Nanobody variants against Transportin-1

The target was Transportin-1, with this sequence: MASNAIISSWLIVVFSSVPVGADMQPYVGLVLNNLVEIINRPNTPKTLLENTAITIGRLGYVCPQEVSPMLQQFIRPWCTSLRNIRDNEEKDSAFRGICMMIGVNPAGVVQDFIFFCDAVASWVSPKDDLRDMFYKILHGFKDQVGEENWQQFSEQFPPLLKERLSACYGV

The starting nanobody, numbered sequentially along its chain, was: QVQLQESGGGLVQAGGSLRLSCAASGSNIAISSATWYRQAPGKQREWVATMNVFGIIEYASSVEGRFTLSRDNAKNTVYLQMNSLKPEDTAVYYCNLLYRLTDYWGQGTQVTVSS

Nothing was measured at the bench, and all structures and effects on binding are model predictions.

The first variant carried R100Y in CDR3, and computed binding went up. Arg100 had hydrogen-bonded to the target's backbone at Glu155 and Phe157 and rested against Gln156. Tyr100 instead packed on the target's Ile114, Pro158 and Leu161, hydrogen-bonded to Asp118 and made a backbone hydrogen bond to Gln156. A ring tipped with a hydroxyl probably suited this nonpolar patch with an acid at its edge. The variant became the parent sequence.

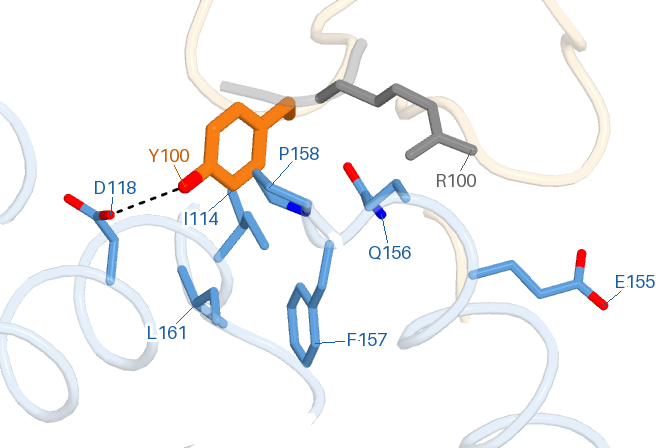
R100Y near target Ile114, Asp118, Gln156, Pro158 and Leu161, with the old side chain gray, the new one orange and target residues blue. Dashes in these pictures mark polar contacts in a single prediction; some don't hold up in repeat predictions, and the text doesn't count them.

With L98F, Y100M and D103P together in CDR3, computed binding fell sharply, and no reliable pose emerged. In the parent, Leu98 lay against the target's Arg76 and Phe115, and Asp103 formed a salt bridge with Arg76. The variant removed that charge and the Tyr100 hydroxyl while adding bulk at 98, so no single cause could be assigned.

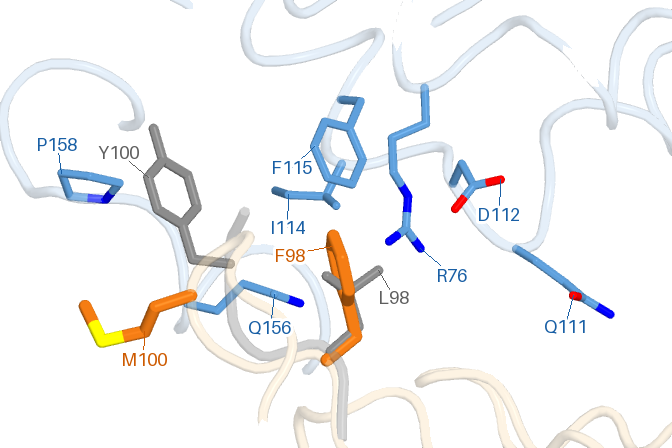
Y100M and L98F, laid onto the parent's pose, near target Arg76, Ile114, Phe115 and Pro158.

V53F in CDR2 left computed binding about level. Val53 had touched the target's Phe153, and the larger ring reached Val145 as well. Binder Asn52 gained a contact with Val110, but Phe54 lost one with Phe153 and Ile31 lost one with Glu155. Gains and losses may have cancelled, and the parent was retained.

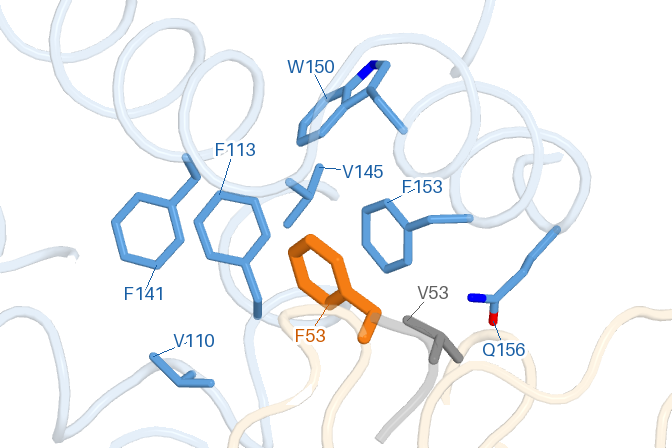
V53F among target Val110, Val145 and Phe153.

The CDR1 change I31R made no appreciable difference to computed binding and was not kept. Ile31 had lain along the target's Gln152, Glu155 and Gln156, with a backbone hydrogen bond to the last. Arg31 contacted only Glu155, through packing and a salt bridge, apparently an even exchange for the broader contact.

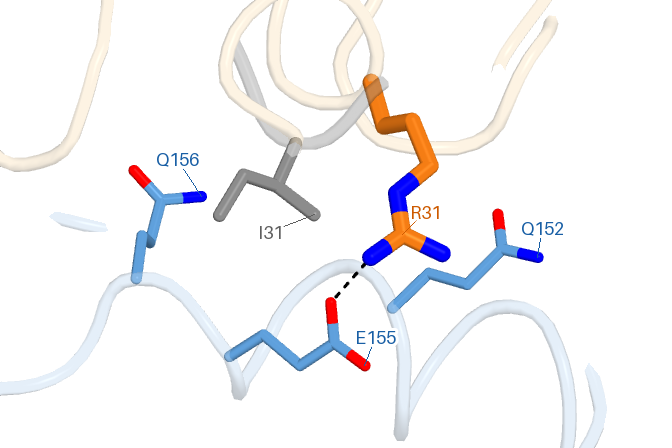
I31R beside target Gln152, Glu155 and Gln156.

Pairing I31P with D103R sent computed binding far down and left the complex without a dependable pose. Proline lacks a backbone NH and restricts a loop's shape, which could have disturbed the CDR1 contact with the target's Gln156. Arginine at 103 put a positive charge where an acid had paired with the target's Arg76. Either change could have been responsible.

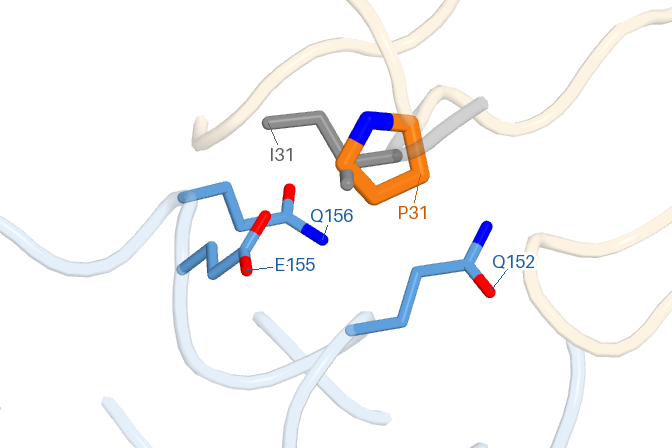
I31P, laid onto the parent's pose, beside target Gln152, Glu155 and Gln156.

Computed binding also dropped steeply for V53I, Y100W and L101D, a variant the model could not place with confidence. Leu101 had packed on the target's Ile114, Phe115 and Asp118, so an aspartate there would face two nonpolar side chains and a like charge. That was a plausible cause, though the larger residues at 53 and 100 were not tested separately.

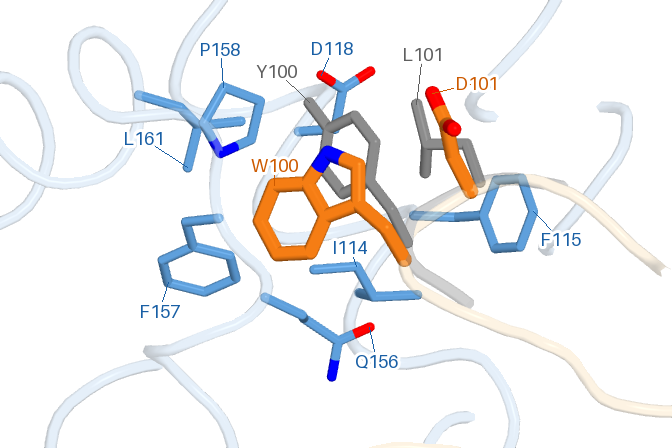
Y100W and L101D, laid onto the parent's pose, near target Ile114, Phe115, Asp118 and Pro158.

The next variant combined F54I, Y99E and Y100S, and computed binding went down. Binder Phe54 had sat against the target's Val145, Trp150 and Phe153, whereas Ile54 reached only Val145 and Asn149. Ser100 hydrogen-bonded to the Gln156 backbone but lost the tyrosine's packing and its bond to Asp118. Tyr99 had only grazed Gln156, and Glu99 made no lasting contact. The loss of rings at 54 and 100 seemed the likeliest explanation.

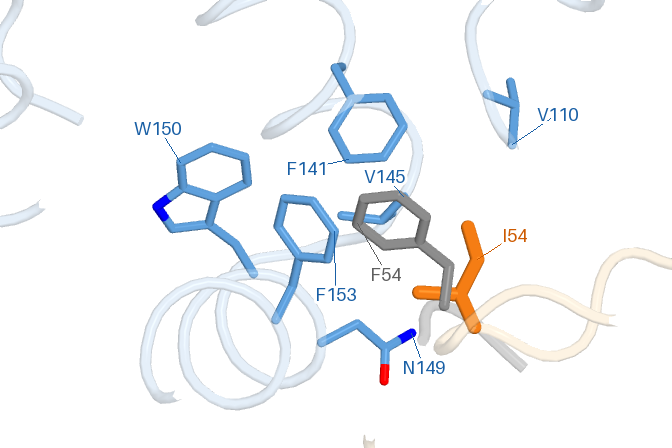
F54I among target Val145, Asn149, Trp150 and Phe153.

F54Q with L101F lowered computed binding greatly, and no trustworthy pose was found. Glutamine brought a polar amide to the nonpolar cluster of target Val145, Trp150 and Phe153. Phenylalanine at 101 brought a broader, stiffer group to the site on Ile114 and Phe115. Their effects could not be separated here.

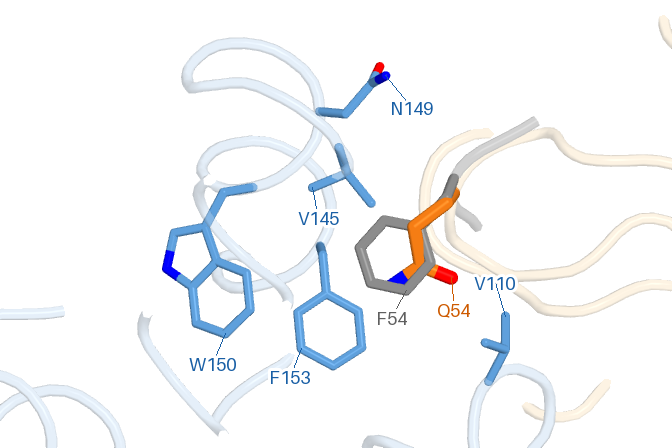
F54Q, laid onto the parent's pose, among target Val145, Trp150 and Phe153.

On its own, D103Q caused a large fall in computed binding, with no convincing pose. Glutamine can form hydrogen bonds, but it is longer than aspartate and uncharged, so it cannot make a salt bridge to the target's Arg76. That ion pair appeared to be an anchor for CDR3.

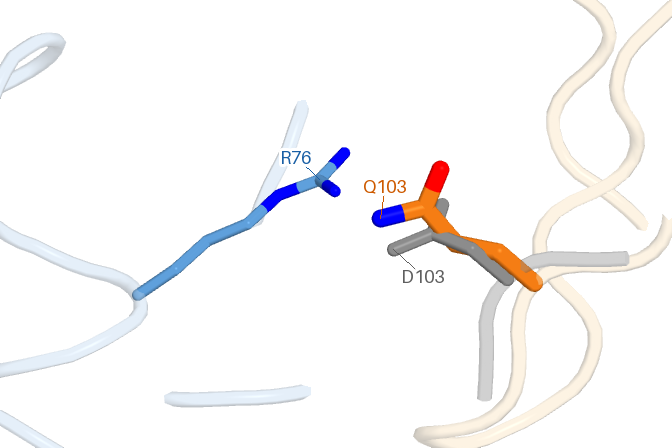
D103Q with target Arg76.

When I31R, S33N and V53F were made together, computed binding rose. Ser33 had scarcely reached the target's Gln111, while Asn33 hydrogen-bonded to its backbone. Phe53 packed on Phe113 and Val145 as well as Phe153, and Arg31 now lay on Gln152 and Phe153. Binder Asn52 gained Val110, and Phe54 gave up Phe153. Since I31R and V53F had each been neutral, the gain may have come from Asn33 or from the combination. All three passed into the new parent sequence.

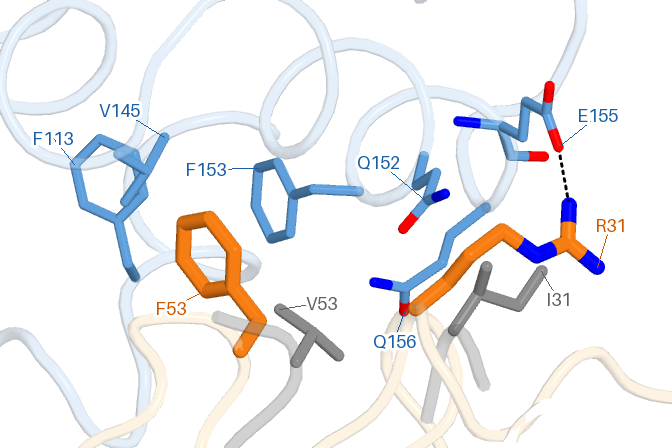
I31R and V53F near target Phe113, Val145, Gln152 and Phe153.

Adding I56Y and L101F to this parent drove computed binding far down, and the pose became uncertain. Ile56 in CDR2 had made no persistent contact with the target, while Leu101 still rested on Ile114, Phe115 and Asp118. Both changes added aromatic bulk, which the existing fit may not have accommodated.

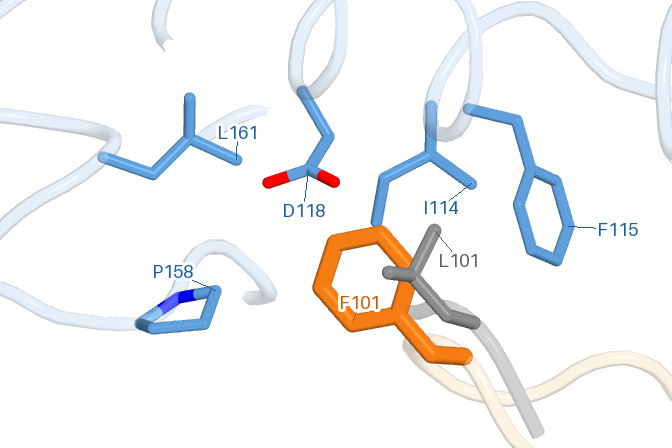
L101F near target Ile114, Phe115 and Asp118.

I56Y alone also cut computed binding severely. Tyr56 just brushed the target's Gln144, while binder Glu58 gained a hydrogen bond to Gln111 and Tyr100 gained packing on Leu161. These contacts did not explain the loss.

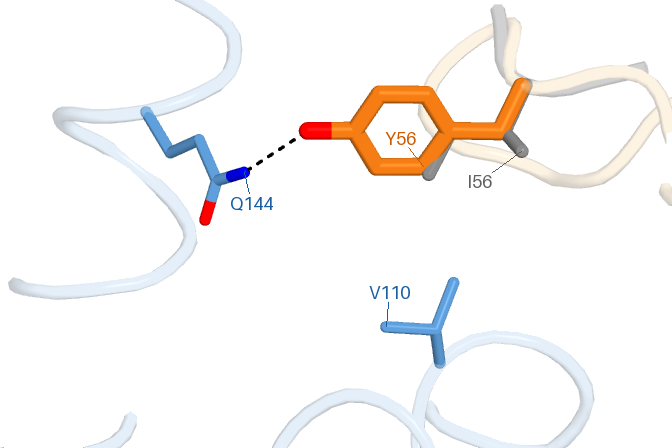
I56Y near target Val110 and Gln144.

With L101F as the only change, computed binding again fell a long way, and no pose could be trusted. Phenylalanine is nonpolar like leucine, so shape seemed a likelier problem than polarity. As this parent was docked, the ring may not have fitted against the target's Ile114, Phe115 and Asp118.

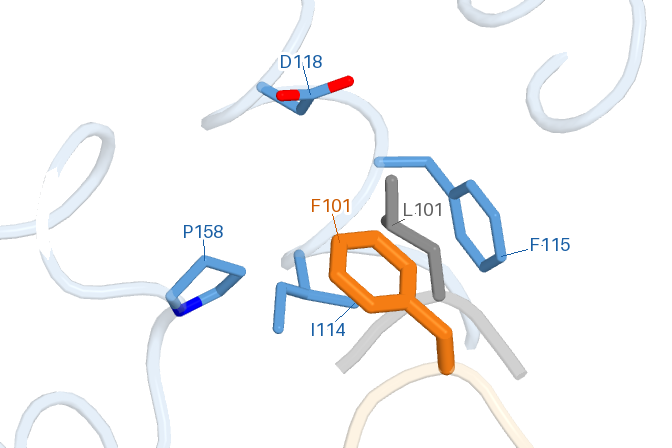
L101F beside target Ile114, Phe115, Asp118 and Pro158.

F54N brought a steep decline in computed binding and no well-defined pose. In this parent, binder Phe54 packed on the target's Val110, Phe141 and Val145. A small polar amide would cover that hydrophobic surface poorly, a reading consistent with the earlier losses in variants carrying isoleucine or glutamine here.

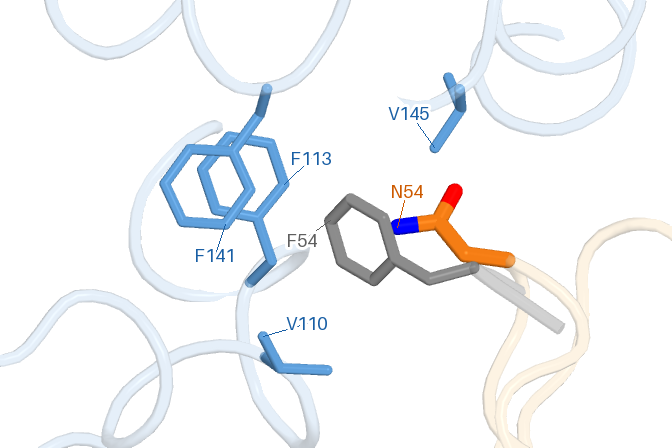
F54N, laid onto the parent's pose, among target Val110, Phe113, Phe141 and Val145.

Combining F54N, I56Y and L101F took computed binding down, though less than any of the three had alone. The nanobody adopted a different pose. Asn54 hydrogen-bonded to the target's Asn40 and the backbone of Gln73, and Tyr56 packed on Glu37 and Asn40. Phe101 lay on Ile114, Phe115, Asp118 and Pro158. CDR2 had thus left its hydrophobic site for a polar one, apparently a poorer substitute, and the parent was kept.

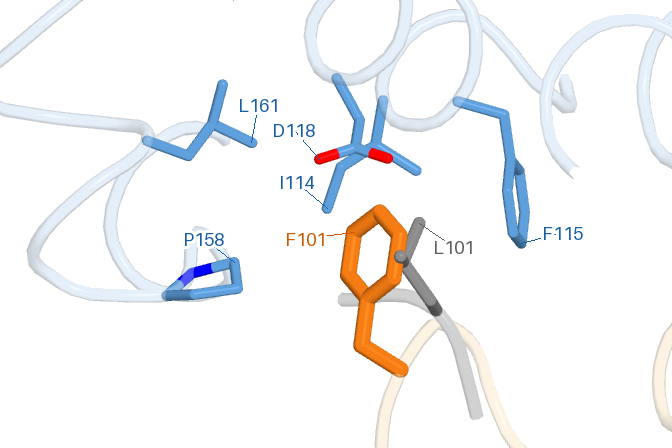
L101F against target Ile114, Phe115, Asp118 and Pro158.

For N52S with F53P, computed binding went down. Ser52 hardly met the target's Val110, on which Asn52 had packed, and Pro53 kept Phe153 but lost Phe113 and Val145. Binder Phe54 traded Phe141 for Phe113 and Phe153, Thr50 gained Gln111, and Arg31 lost Phe153. This rearrangement seemingly failed to make up for two smaller side chains.

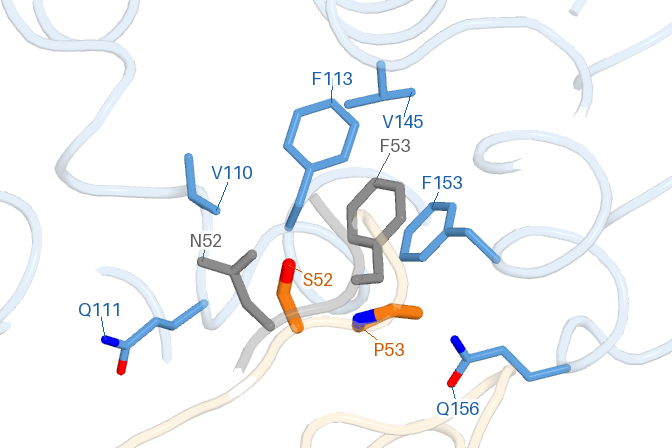
F53P and N52S near target Val110, Phe113, Val145 and Phe153.

E58I together with L101F raised computed binding. Glu58 had been at the fringe of the target's Gln111, whereas Ile58 packed on Val110, and Phe101 kept the leucine's partners, Ile114, Phe115 and Asp118. The pose shifted, letting binder Thr35 and Tyr37 hydrogen-bond to Gln111 and Trp47 pack on Gln72. Meanwhile Arg31 lost Phe153, Phe53 lost Val145 and Phe54 lost Val110. Because L101F alone had been so damaging, Ile58 made the difference, perhaps by favoring a pose with room for the ring. Whether Phe101 itself helped was unknown, since E58I was never tried alone. The pair was carried forward as the parent sequence.

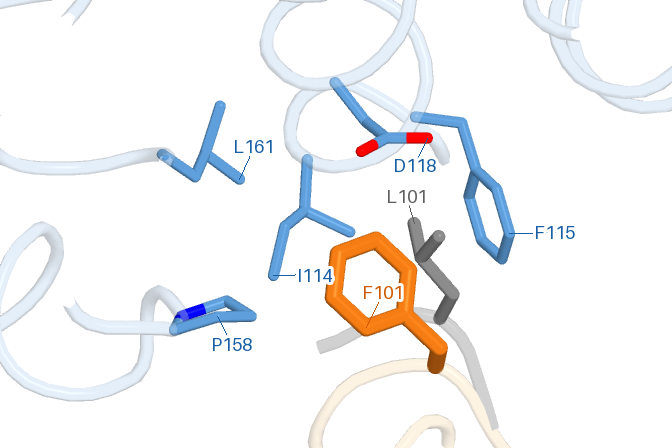
L101F with target Ile114, Phe115, Asp118, Pro158 and Leu161.

D103N made computed binding plunge, and the model found no credible pose. Asparagine is almost the same size and shape as aspartate but has no charge. The result therefore pointed to the salt bridge with the target's Arg76 as the feature that mattered.

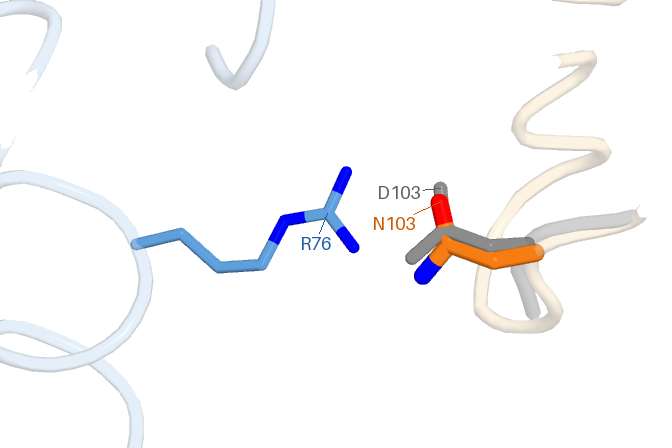
D103N, laid onto the parent's pose, with target Arg76.

The best design overall carried I31R, S33N, V53F, E58I, R100Y and L101F. Its computed binding was far above that of the starting nanobody, and its interface was predicted with confidence. Its sequence was: QVQLQESGGGLVQAGGSLRLSCAASGSNIARSNATWYRQAPGKQREWVATMNFFGIIIYASSVEGRFTLSRDNAKNTVYLQMNSLKPEDTAVYYCNLLYYFTDYWGQGTQVTVSS

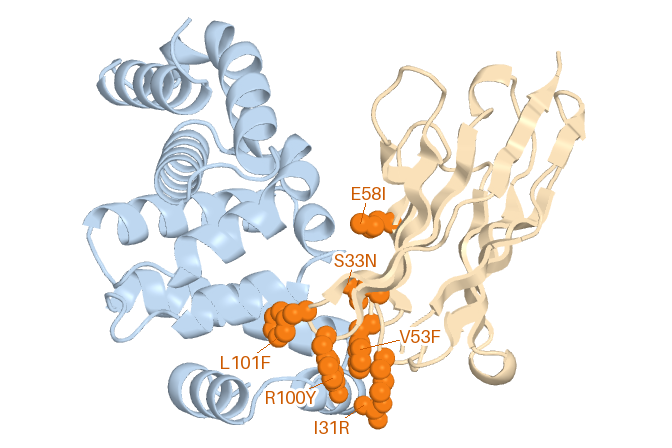
The final complex, with the target pale blue, the binder pale orange and side chains that differ from the start as orange spheres.

The predictions favored a binder that covered two hydrophobic patches on the target and held them with polar anchors. In CDR2, Phe54 lay on the target's Phe113, Val145, Trp150 and Phe153, with Phe53 alongside on Gln152, Phe153 and Gln156, and Ile56 and Ile58 on Val110. In CDR3, nonpolar side chains at 98 and 101 covered the target's Ile114 and Phe115. Tyrosine was preferred to arginine at 100, although in the final pose it packed only on Gln156. The anchors were Asp103, paired with the target's Arg76, and hydrogen bonds from Asn33, Thr35, Tyr37 and Thr50 to the target's Gln111.

The predictions argued against a neutral or positive residue at 103, a small or polar one at 54, tyrosine at 56 and, less certainly, an acid at 101 or smaller residues at 52 and 53. Phenylalanine at 101 was favored only alongside Ile58, so a side chain's predicted worth here depended on the pose that the rest of the binder supported.